# Mutating a minibinder against a DUF1579 domain-containing protein

The target is a DUF1579 domain-containing protein from Acidobacteriota.

Target sequence: MTNLVRIICLAVFVFQQQPSRPTQPTDPMPPPNLDYFVGSWEFDWNVPESPLGPAGKMKGTETYRKVLSGQMYESEIKGEGPDGQFQGRAITSYDDKEKLVSRYELFSFGLSTFKSGTIGGDLGGYYTIFWESAPIKKGGHTVKLKGKTQMLSPAHYRLLTEISVDGGPYTSLGNPWFRKVDAKPGQ

Starting binder sequence: MIEKIKKQLEKMKELAEKGVSEEEMKKLYDEMVELVYEVMSEEADKLLDEAVEIYEEYLERKRQ

Folding the sequences together gives this model.
Amino acid sequence: MTNLVRIICLAVFVFQQQPSRPTQPTDPMPPPNLDYFVGSWEFDWNVPESPLGPAGKMKGTETYRKVLSGQMYESEIKGEGPDGQFQGRAITSYDDKEKLVSRYELFSFGLSTFKSGTIGGDLGGYYTIFWESAPIKKGGHTVKLKGKTQMLSPAHYRLLTEISVDGGPYTSLGNPWFRKVDAKPGQ
Amino acid sequence: MIEKIKKQLEKMKELAEKGVSEEEMKKLYDEMVELVYEVMSEEADKLLDEAVEIYEEYLERKRQ
């Protein structure tokens, strides 16, 4: 056993001492099934100011449908934020061979993001996706995102998001909740 | 509403130690999620983090 391995584990543990949850994927469970997201979700997001946009409330819906084959999903985002109405589109996929979730997002206010994530945790079949973004260039800044999508129940998940600007420390970018909308027609 | 969330958390701690059924623990946890959702505050979110930890540890014990 080498001292370097133990030092690395302690450093990782310190950075992962955010409250409550295991940060590593667990293996004894069946492969994750992201069909969980299929349907419509409404969200209410109090977003702080950043290079990505002004502070304020963002409200809207995200509707997922399964596309292509495998675990691949397209979602449509519609909402209202500090600068008025906006739209977005995302592609989300899970690669079971690499154990990796990928998400590509496009927004009408000019932001695009690419995120990849690993899946861990288990709350009786509900998982957490641990996201990291590729660098985002916006307004002369380089931004990186970290986050978690926590599946909490059949009707709720939340997104815990942090932002780093130009290599600075990560700070909160808001923790919106998503609630499943009744899927029945006419609802 | 924070006091109601704290009481639900205490109930979850107590019943998890008593080893109640998985169905009963899931009901308590789902109620906790709904209570926190209605408040949507930083304090409520921290209390939910504690509930999630309790439920995870409970489920781990059940699988052994």
């Amino acid at each position: 056993m080498t001292n370097l391995v133990r030092i690395i584990c302690l450093a990782v543990f310190v950075f992962q001492q955010q409250p409550s949850r295991p940060t590593q994927p667990t293996d004894p469970m069946p492969p994750p099934n992201l069909d969980y997201f299929v349907g419509s979700w409404e969200f209410d997001w109090n977003v702080p100011e950043s290079p990505l946009g002004p502070a304020g409330k963002m409200k809207g819906t995200e509707t997922y449908r399964k596309v292509l084959s495998g675990q691949m999903y397209e979602s449509e985002i519609k909402g209202e934020g500090p600068d008025g109405q906006f739209q977005g589109r995302a592609i989300t996929s899970y690669d079971d061979k690499e154990k990796l979730v990928s998400r590509y997002e496009l927004f009408s206010f000019g932001l695009s993001t690419f995120k990849s994530g690993t899946i861990g945790g288990d709350l009786g079949g509900y998982y957490t996706i641990f996201w990291e973004s590729a660098p985002i260039k916006k307004g002369g800044h380089t931004v990186k995102l970290k986050g978690k999508t926590q599946m909490l129940s059949p009707a709720h998940y939340r997104l815990l998001t942090e932002i780093s600007v130009d290599g600075g420390p990560y700070t909160s970018l808001g923790n919106p909740w998503f609630r499943k909308v009744d899927a029945k027609p006419g609802q | 509403m924070i006091e109601k969330i704290k009481k639900q958390l205490e109930k979850m701690k107590e019943l998890a130690e008593k080893g109640v059924s998985e169905e009963e623990m899931k009901k308590l946890y789902d109620e906790m999620v709904e209570l926190v959702y209605e408040v949507m505050s930083e304090e409520a979110d921290k209390l939910l983090d504690e509930a999630v930890e309790i439920y995870e540890e409970y489920l781990e014990r059940k699988r052994q």

All structures and binding effects described here come from computation rather than measurement.

1. With V33G/L59R, predicted binding falls far below that of the starting design, our initial template. The binder's Val33, in helix 2, lies against the target's His156 and Trp177, while Leu59, in helix 3, rests on the target's Leu123. The variant cannot be placed reliably, so its contacts are unknown. Glycine removes a nonpolar side chain and tends to loosen helices, and arginine brings charge to a hydrophobic contact. Either could be responsible, and neither is kept.

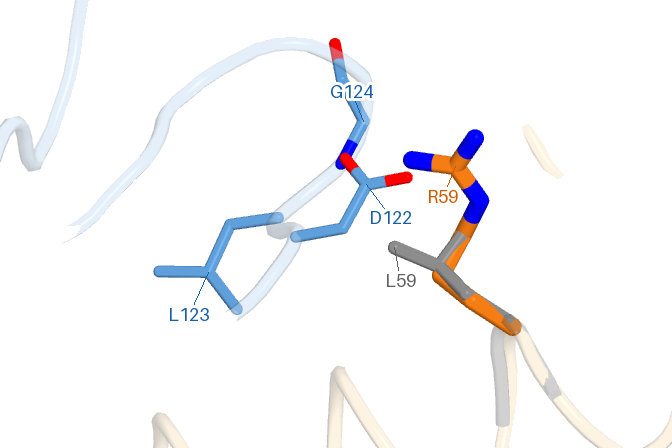
L59R near the target's Asp122, Leu123 and Gly124, with the variant laid onto the earlier design's pose, the old side chain gray, the new one orange and target residues blue. Dashes in these pictures mark polar contacts in a single prediction; the text follows the consensus of the predictions, so the two can differ.

2. Swapped into the template, L59I leaves modelled binding about the same. Ile59 gives up leucine's contact with the target's Leu123 and only grazes Asp122 and Gly124. The binder's Tyr29 also loses its hydrogen bond to the backbone of target Leu152. Apparently neither interaction is essential, and the template is unchanged.

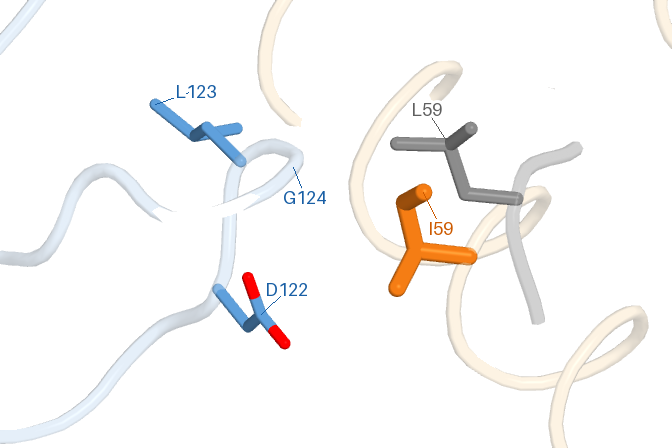
L59I beside the target's Asp122, Leu123 and Gly124.

3. Due to D30H, the predicted interaction is reinforced. Asp30, in helix 2, hardly reaches the target's Ser153, whereas His30 settles against both Ser153 and Tyr126. The pose shifts, and the binder's Tyr29 loses its hydrogen bond to the target's Leu152 backbone. The gain may come from the added contact, from shedding a carboxylate that is costly to shield from water, or from the shift itself. This variant becomes the template.

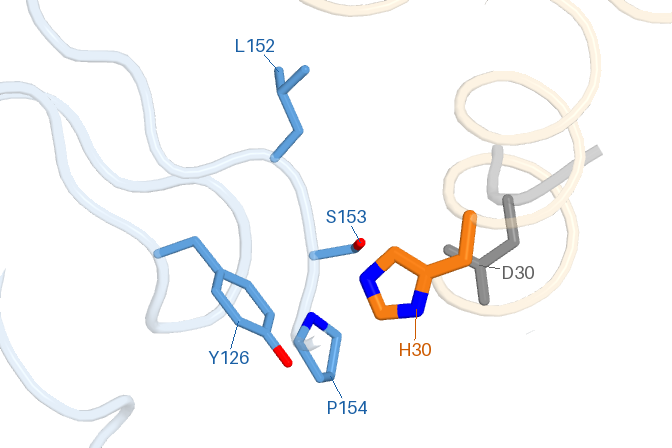
D30H with the target's Tyr126, Leu152, Ser153 and Pro154.

4. When introduced into this binder, D45E improves computed binding. Asp45, in helix 3, already forms a salt bridge with the target's Arg158. Glu45 preserves it and adds a hydrogen bond to the target's Trp177, so the extra methylene seems to give the carboxylate enough reach to serve both partners. The mutation joins His30 in the template.

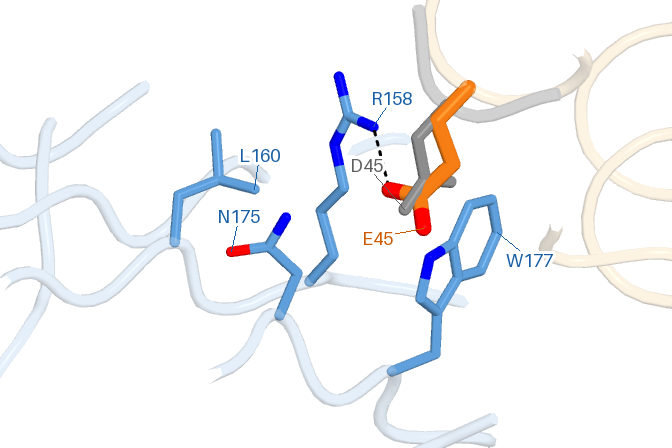
D45E among the target's Arg158, Leu160, Asn175 and Trp177.

5. Per the model, binding after H30Q moves neither up nor down to any real extent. In the current template, His30 sits against the target's Tyr126, Ser153 and Pro154, and Gln30 only brushes the same three. Close packing by the ring therefore looks dispensable, and the earlier gain may owe more to replacing aspartate with a longer, largely neutral side chain. His30 stays.

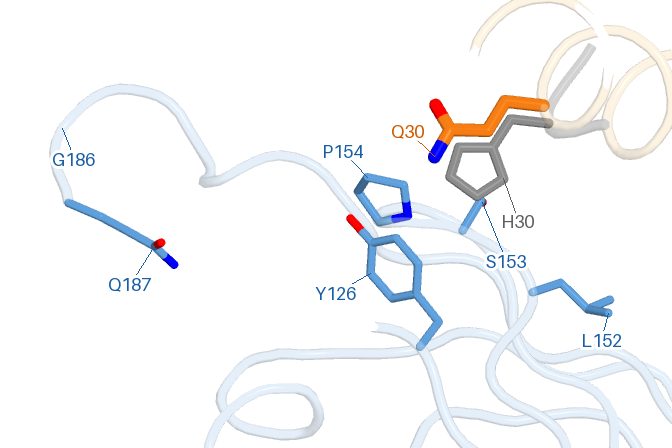
H30Q near the target's Tyr126, Leu152, Ser153 and Pro154.

6. Swapped into the template, E34M/Y55E severely impairs predicted binding. Glu34, in helix 2, hydrogen-bonds to the target's His156, and Tyr55, in helix 3, leans on the target's Leu123. The model finds no dependable arrangement for the variant. Methionine is a poor substitute for a hydrogen-bonding carboxylate, and glutamate is a poor neighbor for leucine, but their effects cannot be separated here. Both are dropped.

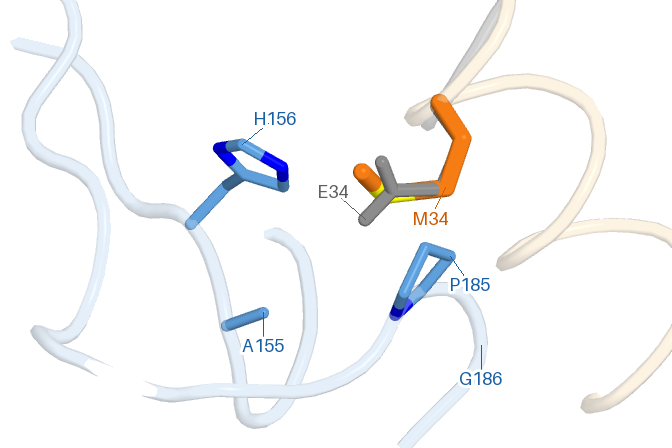
E34M near the target's Ala155, His156, Pro185 and Gly186, with the variant laid onto the earlier design's pose.

7. With E56D, the modelled interaction is essentially undisturbed. Glu56, in helix 3, lies against the target's Leu123, presumably through its methylenes, and the shorter Asp56 just skims Asp122 and Leu123. That contact seems to contribute little. The template retains glutamate.

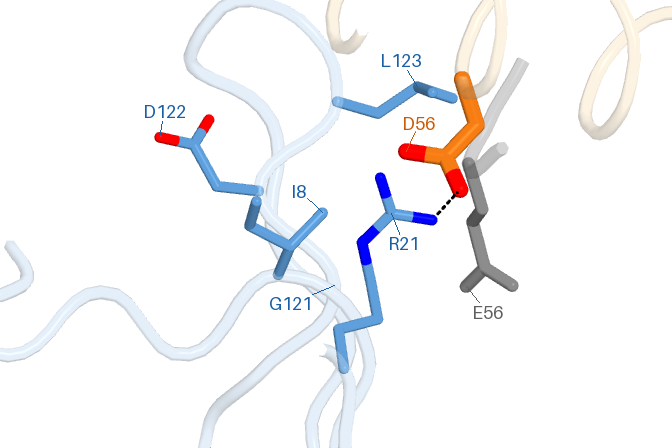
E56D beside the target's Gly121, Asp122 and Leu123.

8. When introduced into this binder, Y37H weakens predicted binding. Tyr37, in helix 2, contacts the target's His156, Trp177 and Arg179, and so does His37. Elsewhere, the binder's Glu34 gains packing against His156, while Tyr29 comes away from target Leu123. The unchanged partners at position 37 do not explain the decline, though a smaller, more polar ring may cover them less well. Tyr37 stays.

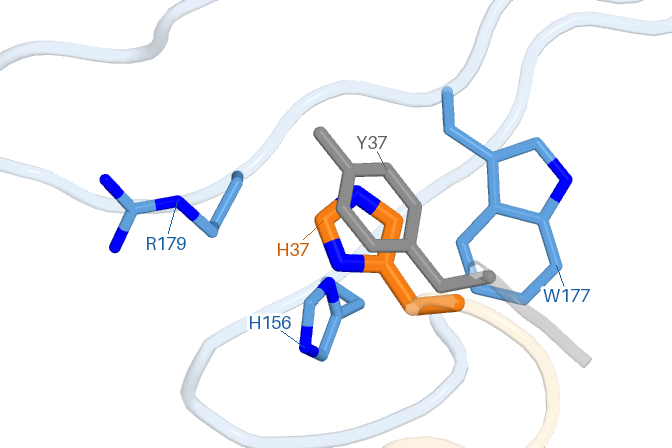
Y37H against the target's His156, Trp177 and Arg179.

9. Per the model, binding after E45N moves downward. Asn45 hydrogen-bonds to both of the target residues that Glu45 engages, Arg158 and Trp177, but a neutral amide cannot form the salt bridge. Taken with D45E, this suggests that the position benefits from both negative charge and length. The template keeps Glu45.

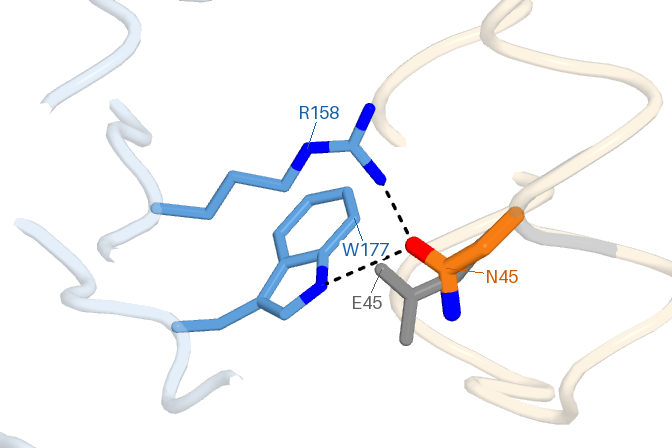
E45N with the target's Arg158 and Trp177, the old binder laid onto the new pose.

10. Swapped into the template, Y29H/L48M greatly boosts predicted binding. In helix 2, Tyr29 rests on the target's Leu123, whereas His29 only lightly touches Leu123 and Leu152. In helix 3, Leu48 contacts the target's Leu152 and Trp177, and Met48 holds on to Trp177 alone. These sparser contacts do not account for the gain. A smaller ring and a flexible, unbranched side chain might let the helices seat more comfortably, but neither mutation is tested alone. Both enter the template.

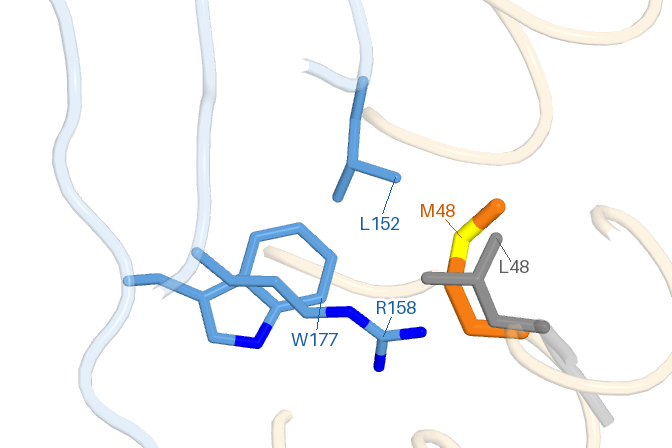
L48M beside the target's Leu152, Arg158 and Trp177.

11. Due to V52T, the computed interaction is undermined. Val52, in helix 3, sits against the target's Leu123, and the similarly shaped Thr52 does too. The likely cost is chemical: a hydroxyl replaces a methyl group beside a leucine side chain, which offers no hydrogen bond to compensate for lost water. Val52 is retained.

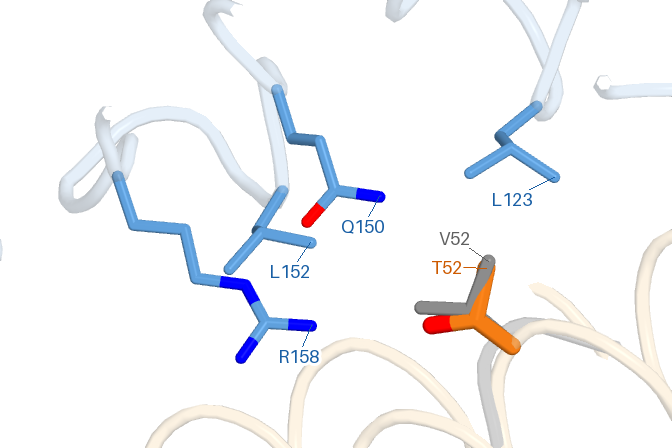
V52T near the target's Leu123, Gln150, Leu152 and Arg158.

12. When introduced into this binder, L15A has no appreciable effect on predicted binding. The position lies in helix 1, and neither leucine nor alanine makes a lasting contact with the target. The result says little about whether the smaller residue affects the binder's own stability. Leu15 remains.

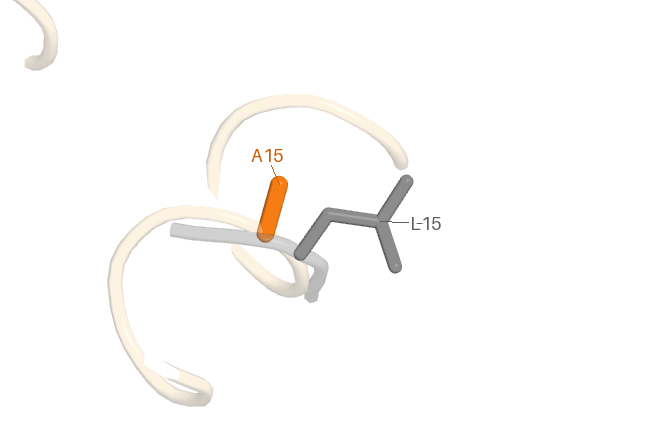
L15A, with no target residue close enough to be drawn.

13. Per the model, binding drops after Y37Q. Gln37 still meets the target's His156 and Trp177 but lacks tyrosine's contact with Arg179. A flexible amide probably cannot replace the broad aromatic face that spans all three, and the mutation is set aside.

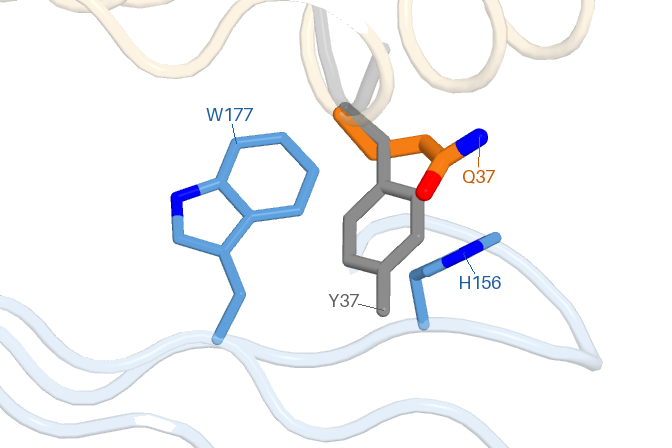
Y37Q with the target's His156 and Trp177, the old binder laid onto the new pose.

14. Swapped into the template, Y55M scarcely alters modelled binding. Met55 lies on the target's Leu123 just as Tyr55 does, which suggests that nonpolar surface is enough here, without a ring or hydroxyl. That would fit glutamate being unwelcome in E34M/Y55E, although it does not establish it. Tyr55 stays.

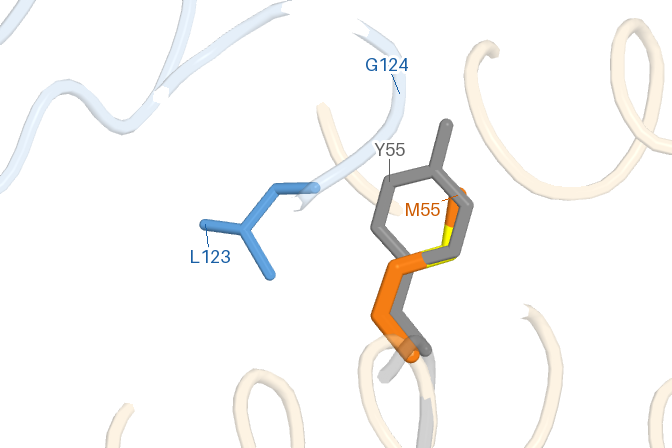
Y55M beside the target's Leu123 and Gly124.

15. Due to Y37I, the predicted interaction is weakened. Ile37 keeps the target's His156 and Trp177 but loses Arg179. The binder's Val33 also parts from Trp177 and Glu34 loses its hydrogen bond to His156, while His29 gains one to the target's Leu152 backbone. Hydrophobicity alone seems insufficient. Since histidine reaches Arg179 and still falls short, tyrosine's size and aromatic surface together probably matter, and it stays in the template.

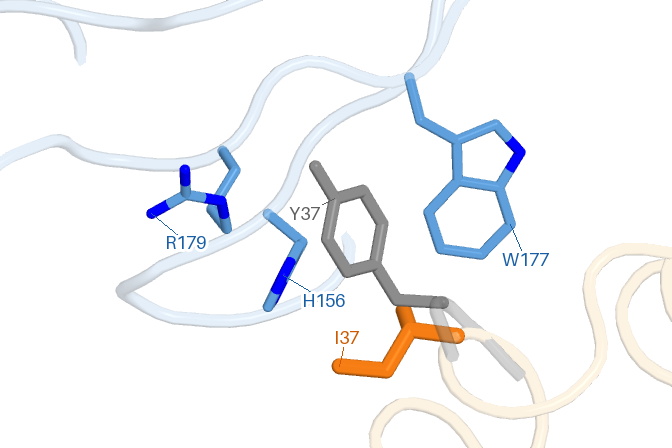
Y37I near the target's His156, Trp177 and Arg179.

16. When introduced into this binder, H30P impairs computed binding. Pro30 makes no persistent contact with the target, giving up Tyr126, Ser153 and Pro154, and the binder's Glu56 slips off target Leu123. Glutamine manages with only light contact here, so the added problem may be that proline lacks a backbone NH and distorts helix 2. His30 is kept.

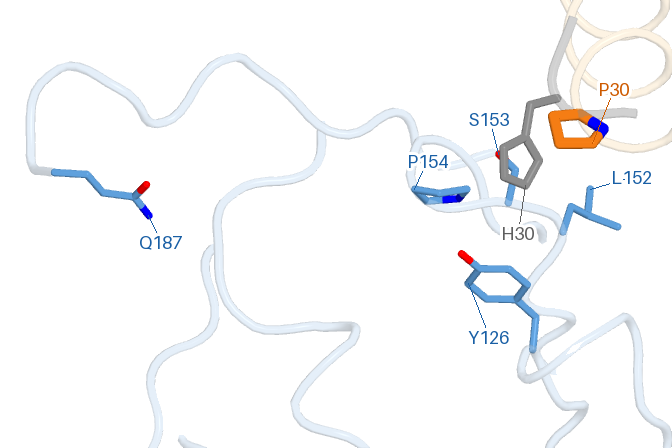
H30P near the target's Tyr126, Leu152, Ser153 and Pro154.

17. Per the model, binding after K26Y declines. Lys26, in helix 2, lies against the target's Gly124 and hydrogen-bonds to its backbone. Tyr26 instead contacts and hydrogen-bonds to the target's Tyr126, and the binder's His29 picks up a hydrogen bond to the target's Leu152 backbone. The new interactions apparently do not make up for lysine's hold on the Gly124 loop, so Lys26 remains.

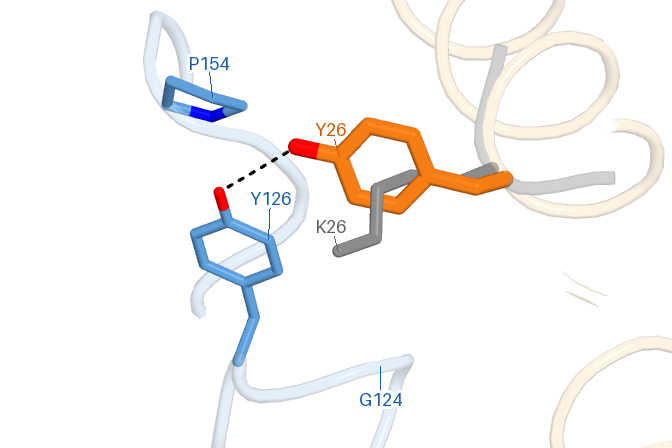
K26Y with the target's Gly124, Tyr126 and Pro154.

The best design overall is the template from variant 10, carrying Y29H/D30H/D45E/L48M. Its interface is modelled with confidence, and it is predicted to bind far better than the starting design.

Final binder sequence: MIEKIKKQLEKMKELAEKGVSEEEMKKLHHEMVELVYEVMSEEAEKLMDEAVEIYEEYLERKRQ

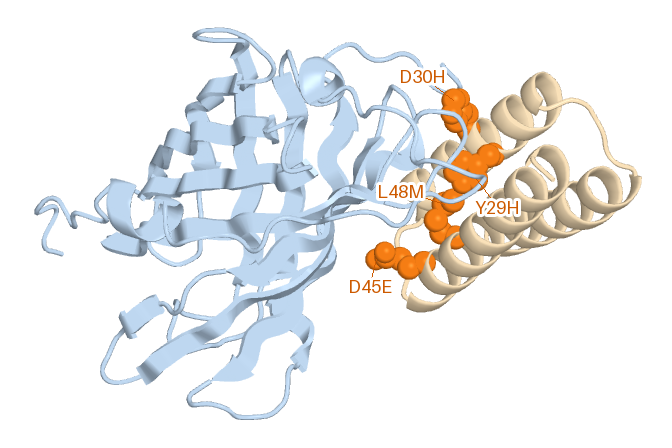
The whole final complex, with the target pale blue, the binder pale orange and the side chains that differ from the start as orange spheres.

The predictions favor a binder that surrounds the target's Trp177 with nonpolar side chains, here Val33, Val36, Tyr37, Met40 and Met48. Tyr37, which also spans the target's His156 and Arg179, outperforms histidine, glutamine and isoleucine. Next to this patch, the target's Arg158 favors acidic partners: the binder supplies Asp49 and Glu45, the latter long enough to hydrogen-bond to Trp177 as well. Met48 and His29 are best adopted together, since their large predicted benefit is known only as a pair.

On the target's Leu123 loop, the models favor nonpolar Val52 and a hydrogen bond from Lys26 to the Gly124 backbone. They allow more freedom further along helix 3, accepting methionine at 55, aspartate at 56 and isoleucine at 59. Binder position 30, facing the target's Tyr126, Ser153 and Pro154, suits histidine or glutamine. The binder's Glu34 and Arg63 add polar links to the target's His156 and Asp122, though neither is tested alone.

The predictions argue against tyrosine at 26, aspartate or proline at 30, smaller residues at 37, loss of charge at 45 and a hydroxyl at 52. They also strongly disfavor V33G/L59R and E34M/Y55E, each of which changes a contact with the target's His156 while placing a charge near Leu123.